The starting design was an 85-residue minibinder against the bacitracin resistance protein BacA from Spirochaetia.

Target sequence: MPVYFHSGAVQDIYVPPGGPPQGSPPPREIYSVLGEQGIRDLLRAHYRKLAQSKISFLFPSEEEPLMAAADKSADFFIQLMGGPPLFVQKHGPPRMRARHMPFEVTEDGRKEWLRCFQEALDEQSFPAEYREAFDDFLESFSAWMVNSRGPGMGEGYR

Starting binder: GFSSGEDLTQEELEYIVIVIIMIEEAKWDGDEEEAEEVIEELAELLEGLSEYQLEEVIENYARMYFFFLMYDLFFDPFNFFFFAQ

Predicted complex (target, then binder):
Amino acid sequence: MPVYFHSGAVQDIYVPPGGPPQGSPPPREIYSVLGEQGIRDLLRAHYRKLAQSKISFLFPSEEEPLMAAADKSADFFIQLMGGPPLFVQKHGPPRMRARHMPFEVTEDGRKEWLRCFQEALDEQSFPAEYREAFDDFLESFSAWMVNSRGPGMGEGYR
Amino acid sequence: GFSSGEDLTQEELEYIVIVIIMIEEAKWDGDEEEAEEVIEELAELLEGLSEYQLEEVIENYARMYFFFLMYDLFFDPFNFFFFAQ
């Protein structure tokens, strides 16, 4: 049940139990096929659907901040799928000295997040040859997000 | 001090990788004193590792770095602040 490491420098670091997820990242060829704009269009489509979903309360209701959030997510996915390291260049390295309670992600929220992603992938005509691998990544990653809660945090139920 | 065995445990690998990432974090924040403290800790950790164990850290660093970025994107309240209303 690891939460924190021992030393003055590292003693307040939250580490999710079970370590990093074991799922495979998406094929890195996706960036060469979609490009930066294709991935940005995908995540913008995803966020528009999230903003009208059962979990819309988690997202900005106004277009400008909604697209800013979508663009941050897109910078991550661009980096993930073989593009330049836009996320770390703009937002820095992982925050290991987090002192905040993690945001709660429920199983129902995970399923809705995935449903919206499936609709965005369909809408944007995501390349069929990479779709299965990407779907598998999204499933593993989102399940890891739900399962990373420490004891006392629990899942966010109703 | 970590175990001087041939392989690092998963927990030992995580600890060393986290220490390395904290240096980057402190430098990004402009926290020079914190960065120096963590560099001293890293130096002590590396002094205790065999060449084989150093290769294990290098081989796992990128994978762990990437998954901790995913955590920040989706679990850190600061990164989600604009999502929650």

The binder's helix 1 lay along target Pro93 to Arg97, while helix 3 set hydrophobic side chains against target Phe76, Phe141, Trp144 and Met145. Binder Asp29, Asp31 and Glu34 formed salt bridges with target Arg95 or Arg97. All structures and binding changes here were computed, not measured.

## Round 1: Tyr71Glu

Binder Tyr71 rested against target Tyr14, Pro16 and Trp144. With glutamate there, predicted affinity fell far below that of the start. No reliable pose emerged, possibly because a charge was costly to bury among these nonpolar groups.

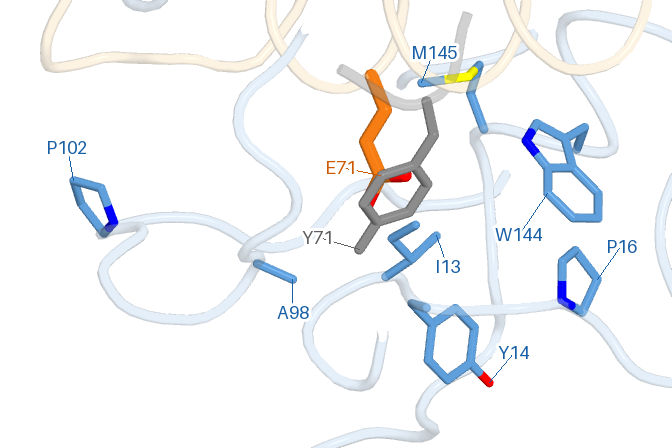
Tyr71Glu, with the old side chain gray, the new one orange, and target residues including Tyr14, Pro16 and Trp144 blue. Only one of the repeated predictions is pictured each time, with dashes for its possible hydrogen bonds; the text counts only contacts that most of the models share.

## Round 2: Tyr15Phe, Arg63Gln, Tyr65Phe, Met70Ala

Binder Tyr15 touched target Phe5, Arg63 hydrogen-bonded to target Pro21, Tyr65 met target Pro93, and Met70 met target Phe76 and Phe141. Modelled binding was sharply down. The variant could not be placed with confidence, and the four effects could not be separated.

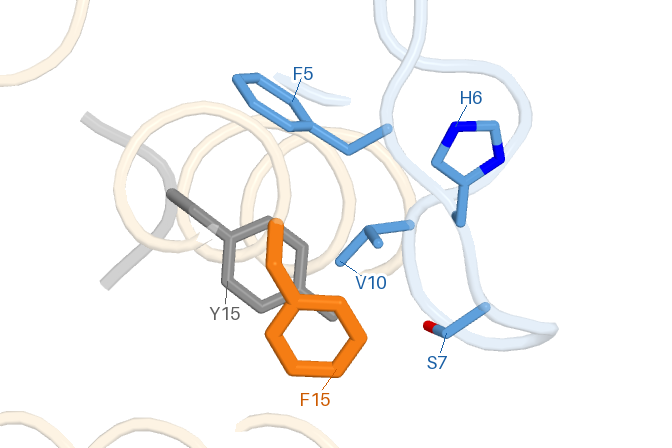
Tyr15Phe, overlaid on the earlier pose, near target Phe5 and Val10.

## Round 3: Tyr71Gln

This swap again replaced the ring beside target Pro16 and Trp144. The prediction was a gain in affinity, and the variant became the working design. Gln71 hydrogen-bonded to target Arg99 and lay against Trp144 and Met145. Since glutamate is nearly the same size, the amide's neutrality or its ability to donate hydrogen bonds probably mattered.

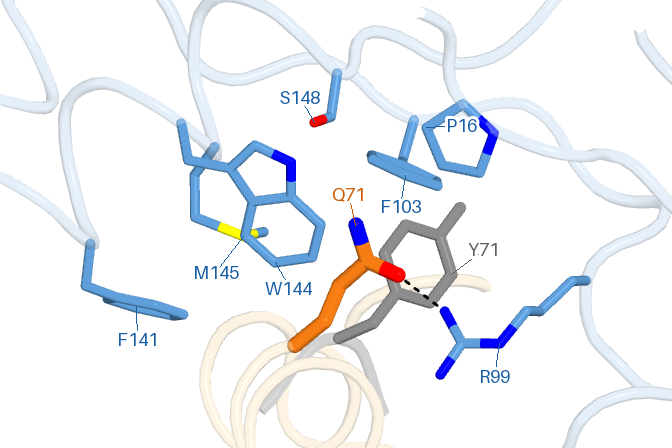
Tyr71Gln near target Arg99, Trp144 and Met145.

## Round 4: Met70Ala

Binder Met70 sat among target Phe76, Phe77, Phe137 and Phe141. Alanine was predicted to weaken binding greatly. No dependable pose remained, suggesting that this aromatic pocket needed more than a methyl group to fill it.

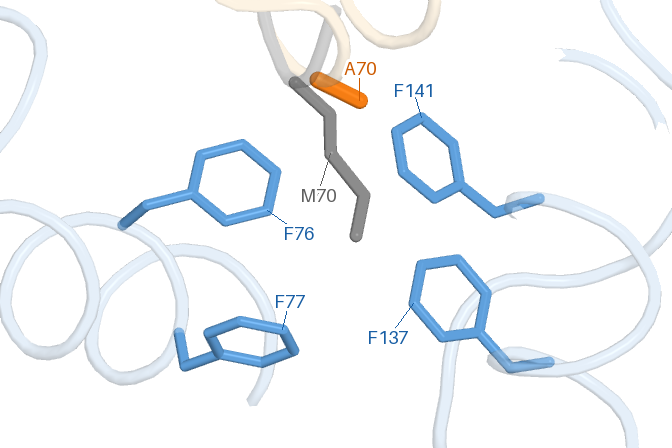
Met70Ala, overlaid on the earlier pose, among target Phe76, Phe77, Phe137 and Phe141.

## Round 5: Ile18Glu

Binder Ile18 contacted target Ile13, Val15 and Met96. Computed affinity decreased relative to the working design. Glu18 kept only Met96, and binder Glu14 lost its hydrogen bond to target Gly19. A carboxylate likely suited this greasy patch poorly.

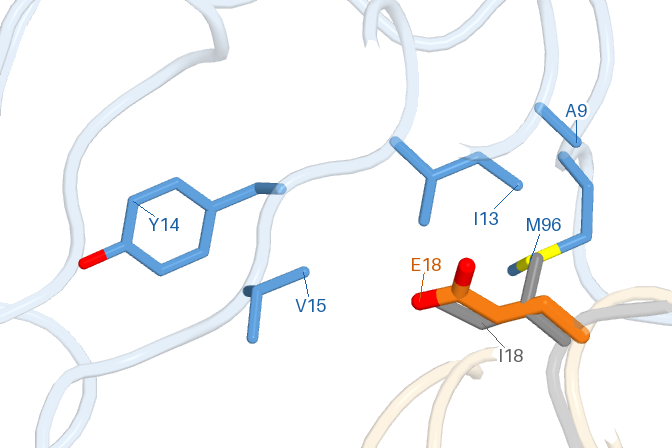
Ile18Glu near target Ile13, Val15 and Met96.

## Round 6: Glu24Ile, Asp29Ser, Phe75Ile, Gln85Phe

Binder Glu24 touched target Pro93, Asp29 paired with target Arg95, Phe75 met target Phe103 and Met145, and Gln85 grazed target Met153. Predicted binding dropped steeply, with no trustworthy pose. Removing both a salt bridge and an aromatic contact may have been responsible.

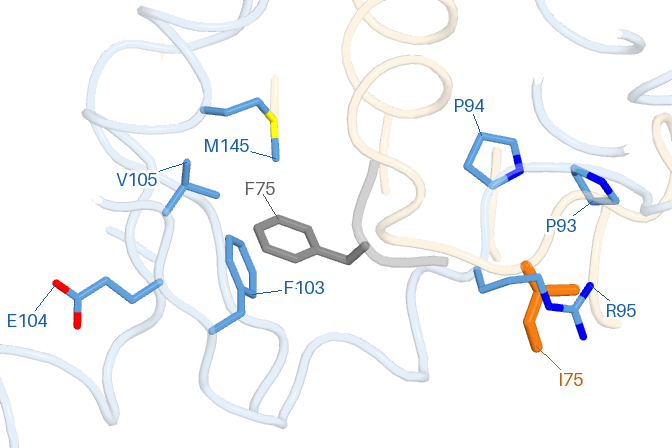
Phe75Ile, overlaid on the earlier pose, near target Phe103, Val105 and Met145.

## Round 7: Phe81Ile

Phe81, in the binder's tail, only brushed target Pro102. The model suggested no real difference in affinity, and the swap was not kept. Ile81 just reached target Leu58, so neither side chain appeared to contribute much in this design.

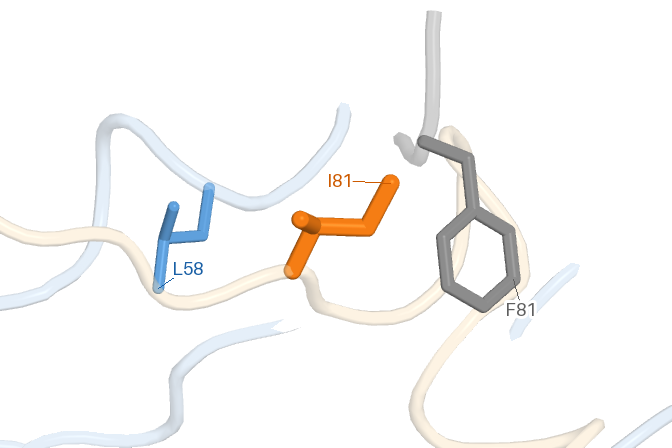
Phe81Ile near target Leu58, with the old binder overlaid on the new pose.

## Round 8: Ala62Glu

Ala62, on binder helix 3, had no stable target partner. Glutamate was predicted to strengthen binding and joined the working design. Glu62 also lacked a steady partner. Elsewhere, binder Gln71 gained target Phe103 and binder Phe81 gained target Leu58, while other contacts lapsed. These shifts did not clearly explain the gain.

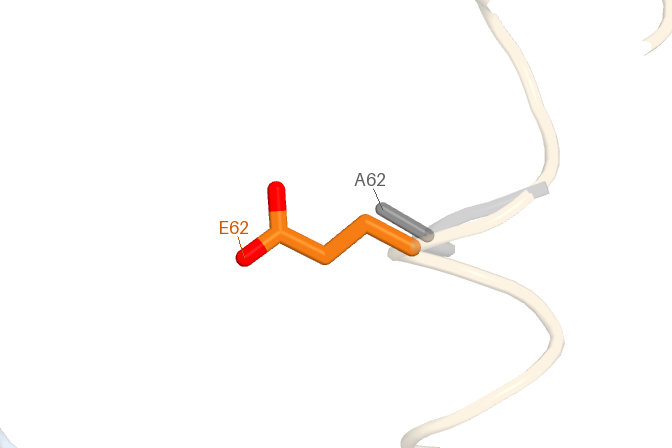
Ala62Glu, with no target residue close enough to draw.

## Round 9: Glu11Met, Glu25Asp, Trp28Ser, Gln85Thr

Binder Glu11 had no steady contact, Glu25 bonded to the backbone of target Met96 and Arg97, Trp28 covered target His91 to Pro93, and Gln85 bonded to target Glu104. Modelled affinity decreased greatly. Met11 reached target Phe5 and Asp25 added salt bridges, but Ser28 kept only Pro93 and Thr85 had no partner. Losing the broad indole may have outweighed the additions.

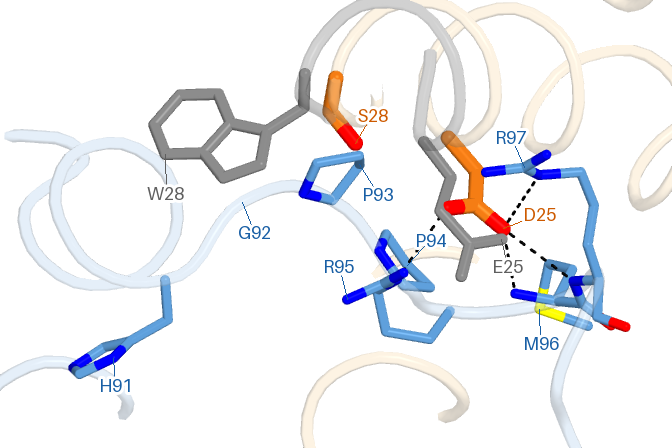
Glu25Asp and Trp28Ser along target His91 to Arg97.

## Round 10: Phe2Met, Glu34Arg, Phe67Tyr, Gln71Lys

Binder Phe2 had no stable contact, Glu34 paired with target Arg97, Phe67 lay between target prolines and aromatics, and Gln71 bonded to target Arg99. Computed binding was down. Met2 remained unengaged, Tyr67 lost target Trp144, Lys71 lost the Arg99 bond, and Arg34 sat close to Arg97. Repulsion from the target's arginines plausibly contributed.

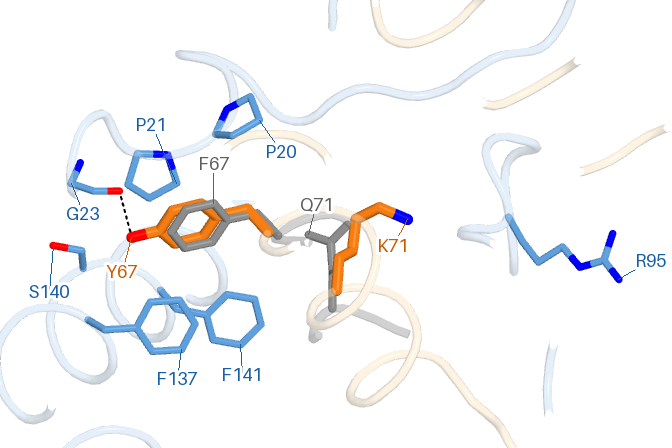
Phe67Tyr and Gln71Lys with target Pro20, Pro21, Phe137 and Phe141.

## Round 11: Trp28Thr

Binder Trp28 spanned target His91, Gly92 and Pro93. The prediction was a loss in affinity. Thr28 reached only Pro93, as serine had, suggesting that this loop favored a wide, flat side chain.

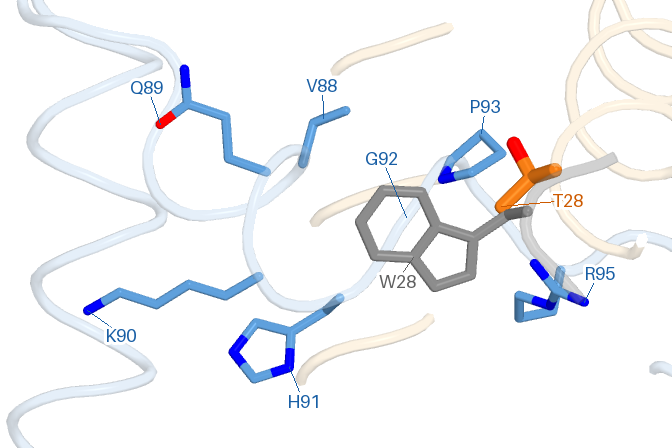
Trp28Thr beside target His91, Gly92 and Pro93.

## Round 12: Phe81Tyr

Binder Phe81 now leaned on target Leu58. Tyrosine was predicted to weaken binding. Tyr81 hardly reached Leu58, but isoleucine had made an equally faint contact without penalty in an earlier design, so the cause remained unclear.

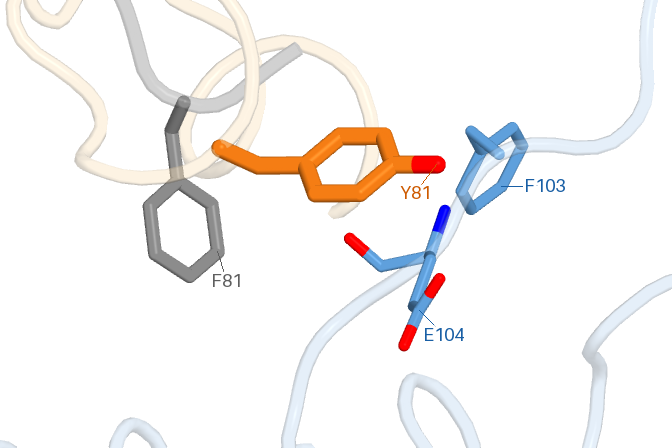
Phe81Tyr near target Phe103 and Glu104, with the old binder overlaid on the new pose.

## Round 13: Ala84Tyr

Binder Ala84 skimmed target Glu104 and Val105. Predicted affinity roughly matched the working design, which kept alanine. Tyr84 met target Met101 and neighboring tail residues traded contacts, apparently without net benefit.

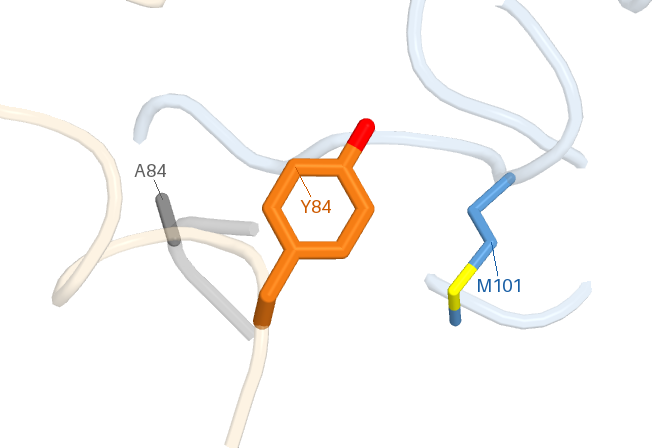
Ala84Tyr near target Met101, with the old binder overlaid on the new pose.

## Round 14: Glu34Ile, Phe67Tyr, Leu69Phe, Asp76Asn

Binder Glu34 and Asp76 paired with target Arg97 and Lys72, respectively. Phe67 touched target Phe137, Phe141 and Trp144, and Leu69 touched target Phe76 and Phe87. Modelled binding was far down. The pose shifted, both salt bridges vanished, and Tyr67 left its aromatic partners, while Phe69 kept most of its neighbors. Lost charge pairing and added bulk could both have contributed.

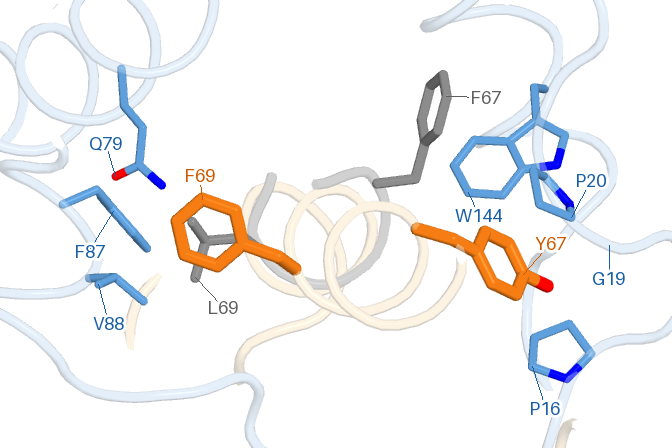
Leu69Phe and Phe67Tyr with target Gly19, Pro20, Phe87 and Val88.

## Round 15: Phe66Asn, Met70Phe, Phe78Asp, Phe83Val

Binder Phe66 touched target Gln79 and Leu80, Met70 occupied the aromatic pocket, Phe78 had no steady partner, and Phe83 touched target Met101. The model indicated a gain in affinity, and all four swaps entered the working design. Phe70 kept the pocket's phenylalanines and added target Trp113. Asn66 retained Leu80, Asp78 stayed free, and Val83 grazed target Leu58. Fuller packing of the pocket is a plausible reason, though no swap was tested alone.

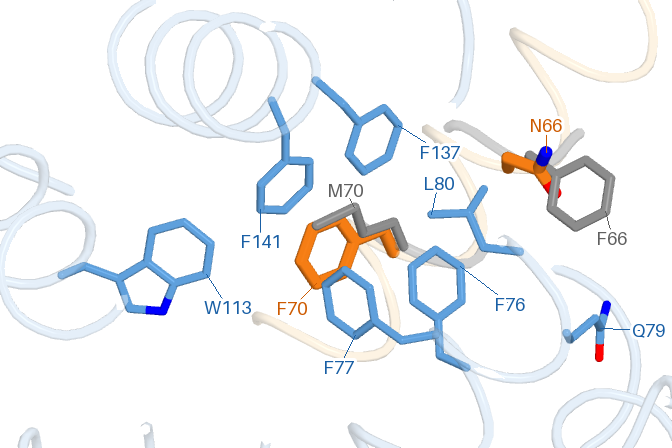
Met70Phe and Phe66Asn with target Phe76, Leu80, Trp113 and Phe141.

## Round 16: Glu11Phe, Tyr15Met, Met64Phe, Asp72Trp

Binder Glu11 and Tyr15 touched target Phe5, and Met64 touched target Pro20. Asp72 bonded to the backbone of target Arg95 and paired with target Arg99. The swaps were predicted to weaken binding severely. Phe11 moved to target Val15, Met15 lost tyrosine's bond to target Ser7, and Phe64 kept Pro20. Trp72 replaced aspartate's polar interactions with packing, perhaps the costliest exchange.

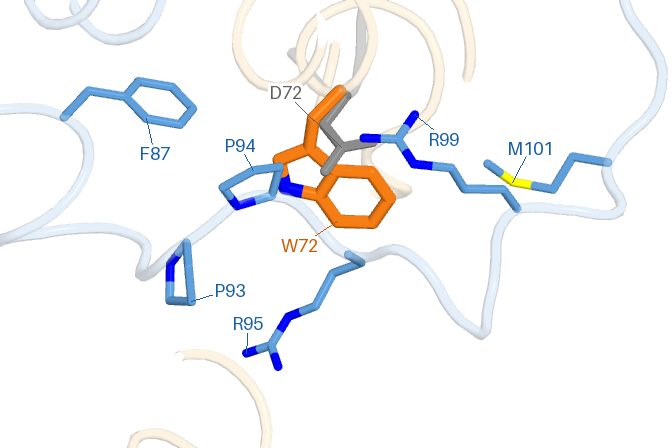
Asp72Trp near target Phe87, Pro94, Arg95 and Arg99.

## Round 17: Glu24Asp, Phe70Tyr, Asn79Gln, Phe80Tyr

Binder Glu24 touched target Pro93, Phe70 filled the aromatic pocket, Asn79 brushed target Ala69 and Lys72, and Phe80 met target Pro60. Computed affinity fell far below the working design. Asp24, Gln79 and Tyr80 kept or extended their contacts, whereas Tyr70 lost target Phe137. Burying a hydroxyl may have been the problem, though that swap was not isolated.

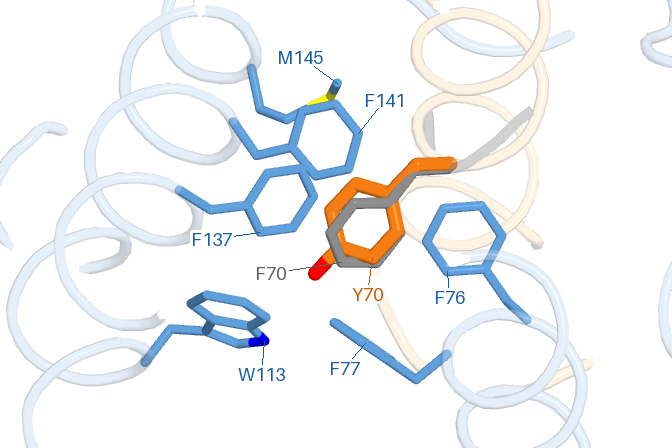
Phe70Tyr among target Phe76, Phe77, Trp113, Phe137 and Phe141.

## The best design and what the target favored

The round 15 variant ranked highest, with predicted binding far better than the start. It carried Ala62Glu, Phe66Asn, Met70Phe, Tyr71Gln, Phe78Asp and Phe83Val.

Final binder: GFSSGEDLTQEELEYIVIVIIMIEEAKWDGDEEEAEEVIEELAELLEGLSEYQLEEVIENYERMYNFFLFQDLFFDPDNFFFVAQ

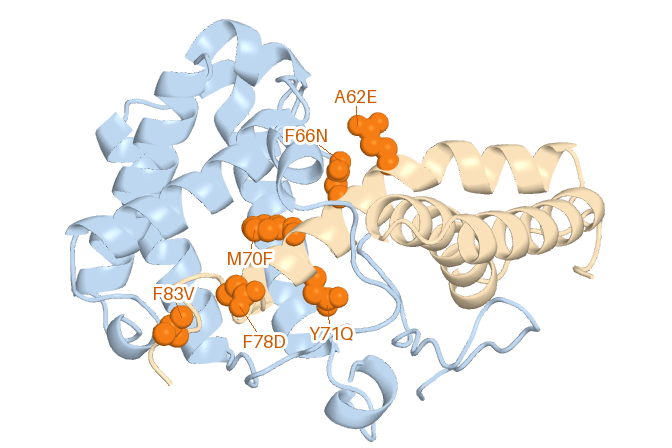
The final complex, with the target pale blue, the binder pale orange, and side chains that differ from the start as orange spheres.

The predictions favored a large nonpolar side chain at binder position 70, within the pocket of target Phe76, Phe77, Trp113, Phe137 and Phe141. Binder Phe67, Leu69, Phe74 and Phe75 extended that hydrophobic face. Beside it, neutral Gln71 and acidic Asp72 engaged target Arg99. On helix 1, the predictions preferred hydrophobic Ile18 and the broad ring of Trp28.

Around this core, binder Asp29, Glu34, Glu62 and Asp76 paired with target Arg95, Arg97, Arg28 and Lys72, respectively, although the Glu62 bridge had been absent when that swap was made. No single swap in the tail improved predicted binding.

The clearest things to avoid were shrinking binder position 28 or 70 and placing glutamate at 18 or 71. Less certainly, because the swaps came in groups, the predictions also disfavored tyrosine at 67 or 70, positive charge near the target's arginines, and removal of the acids that formed salt bridges.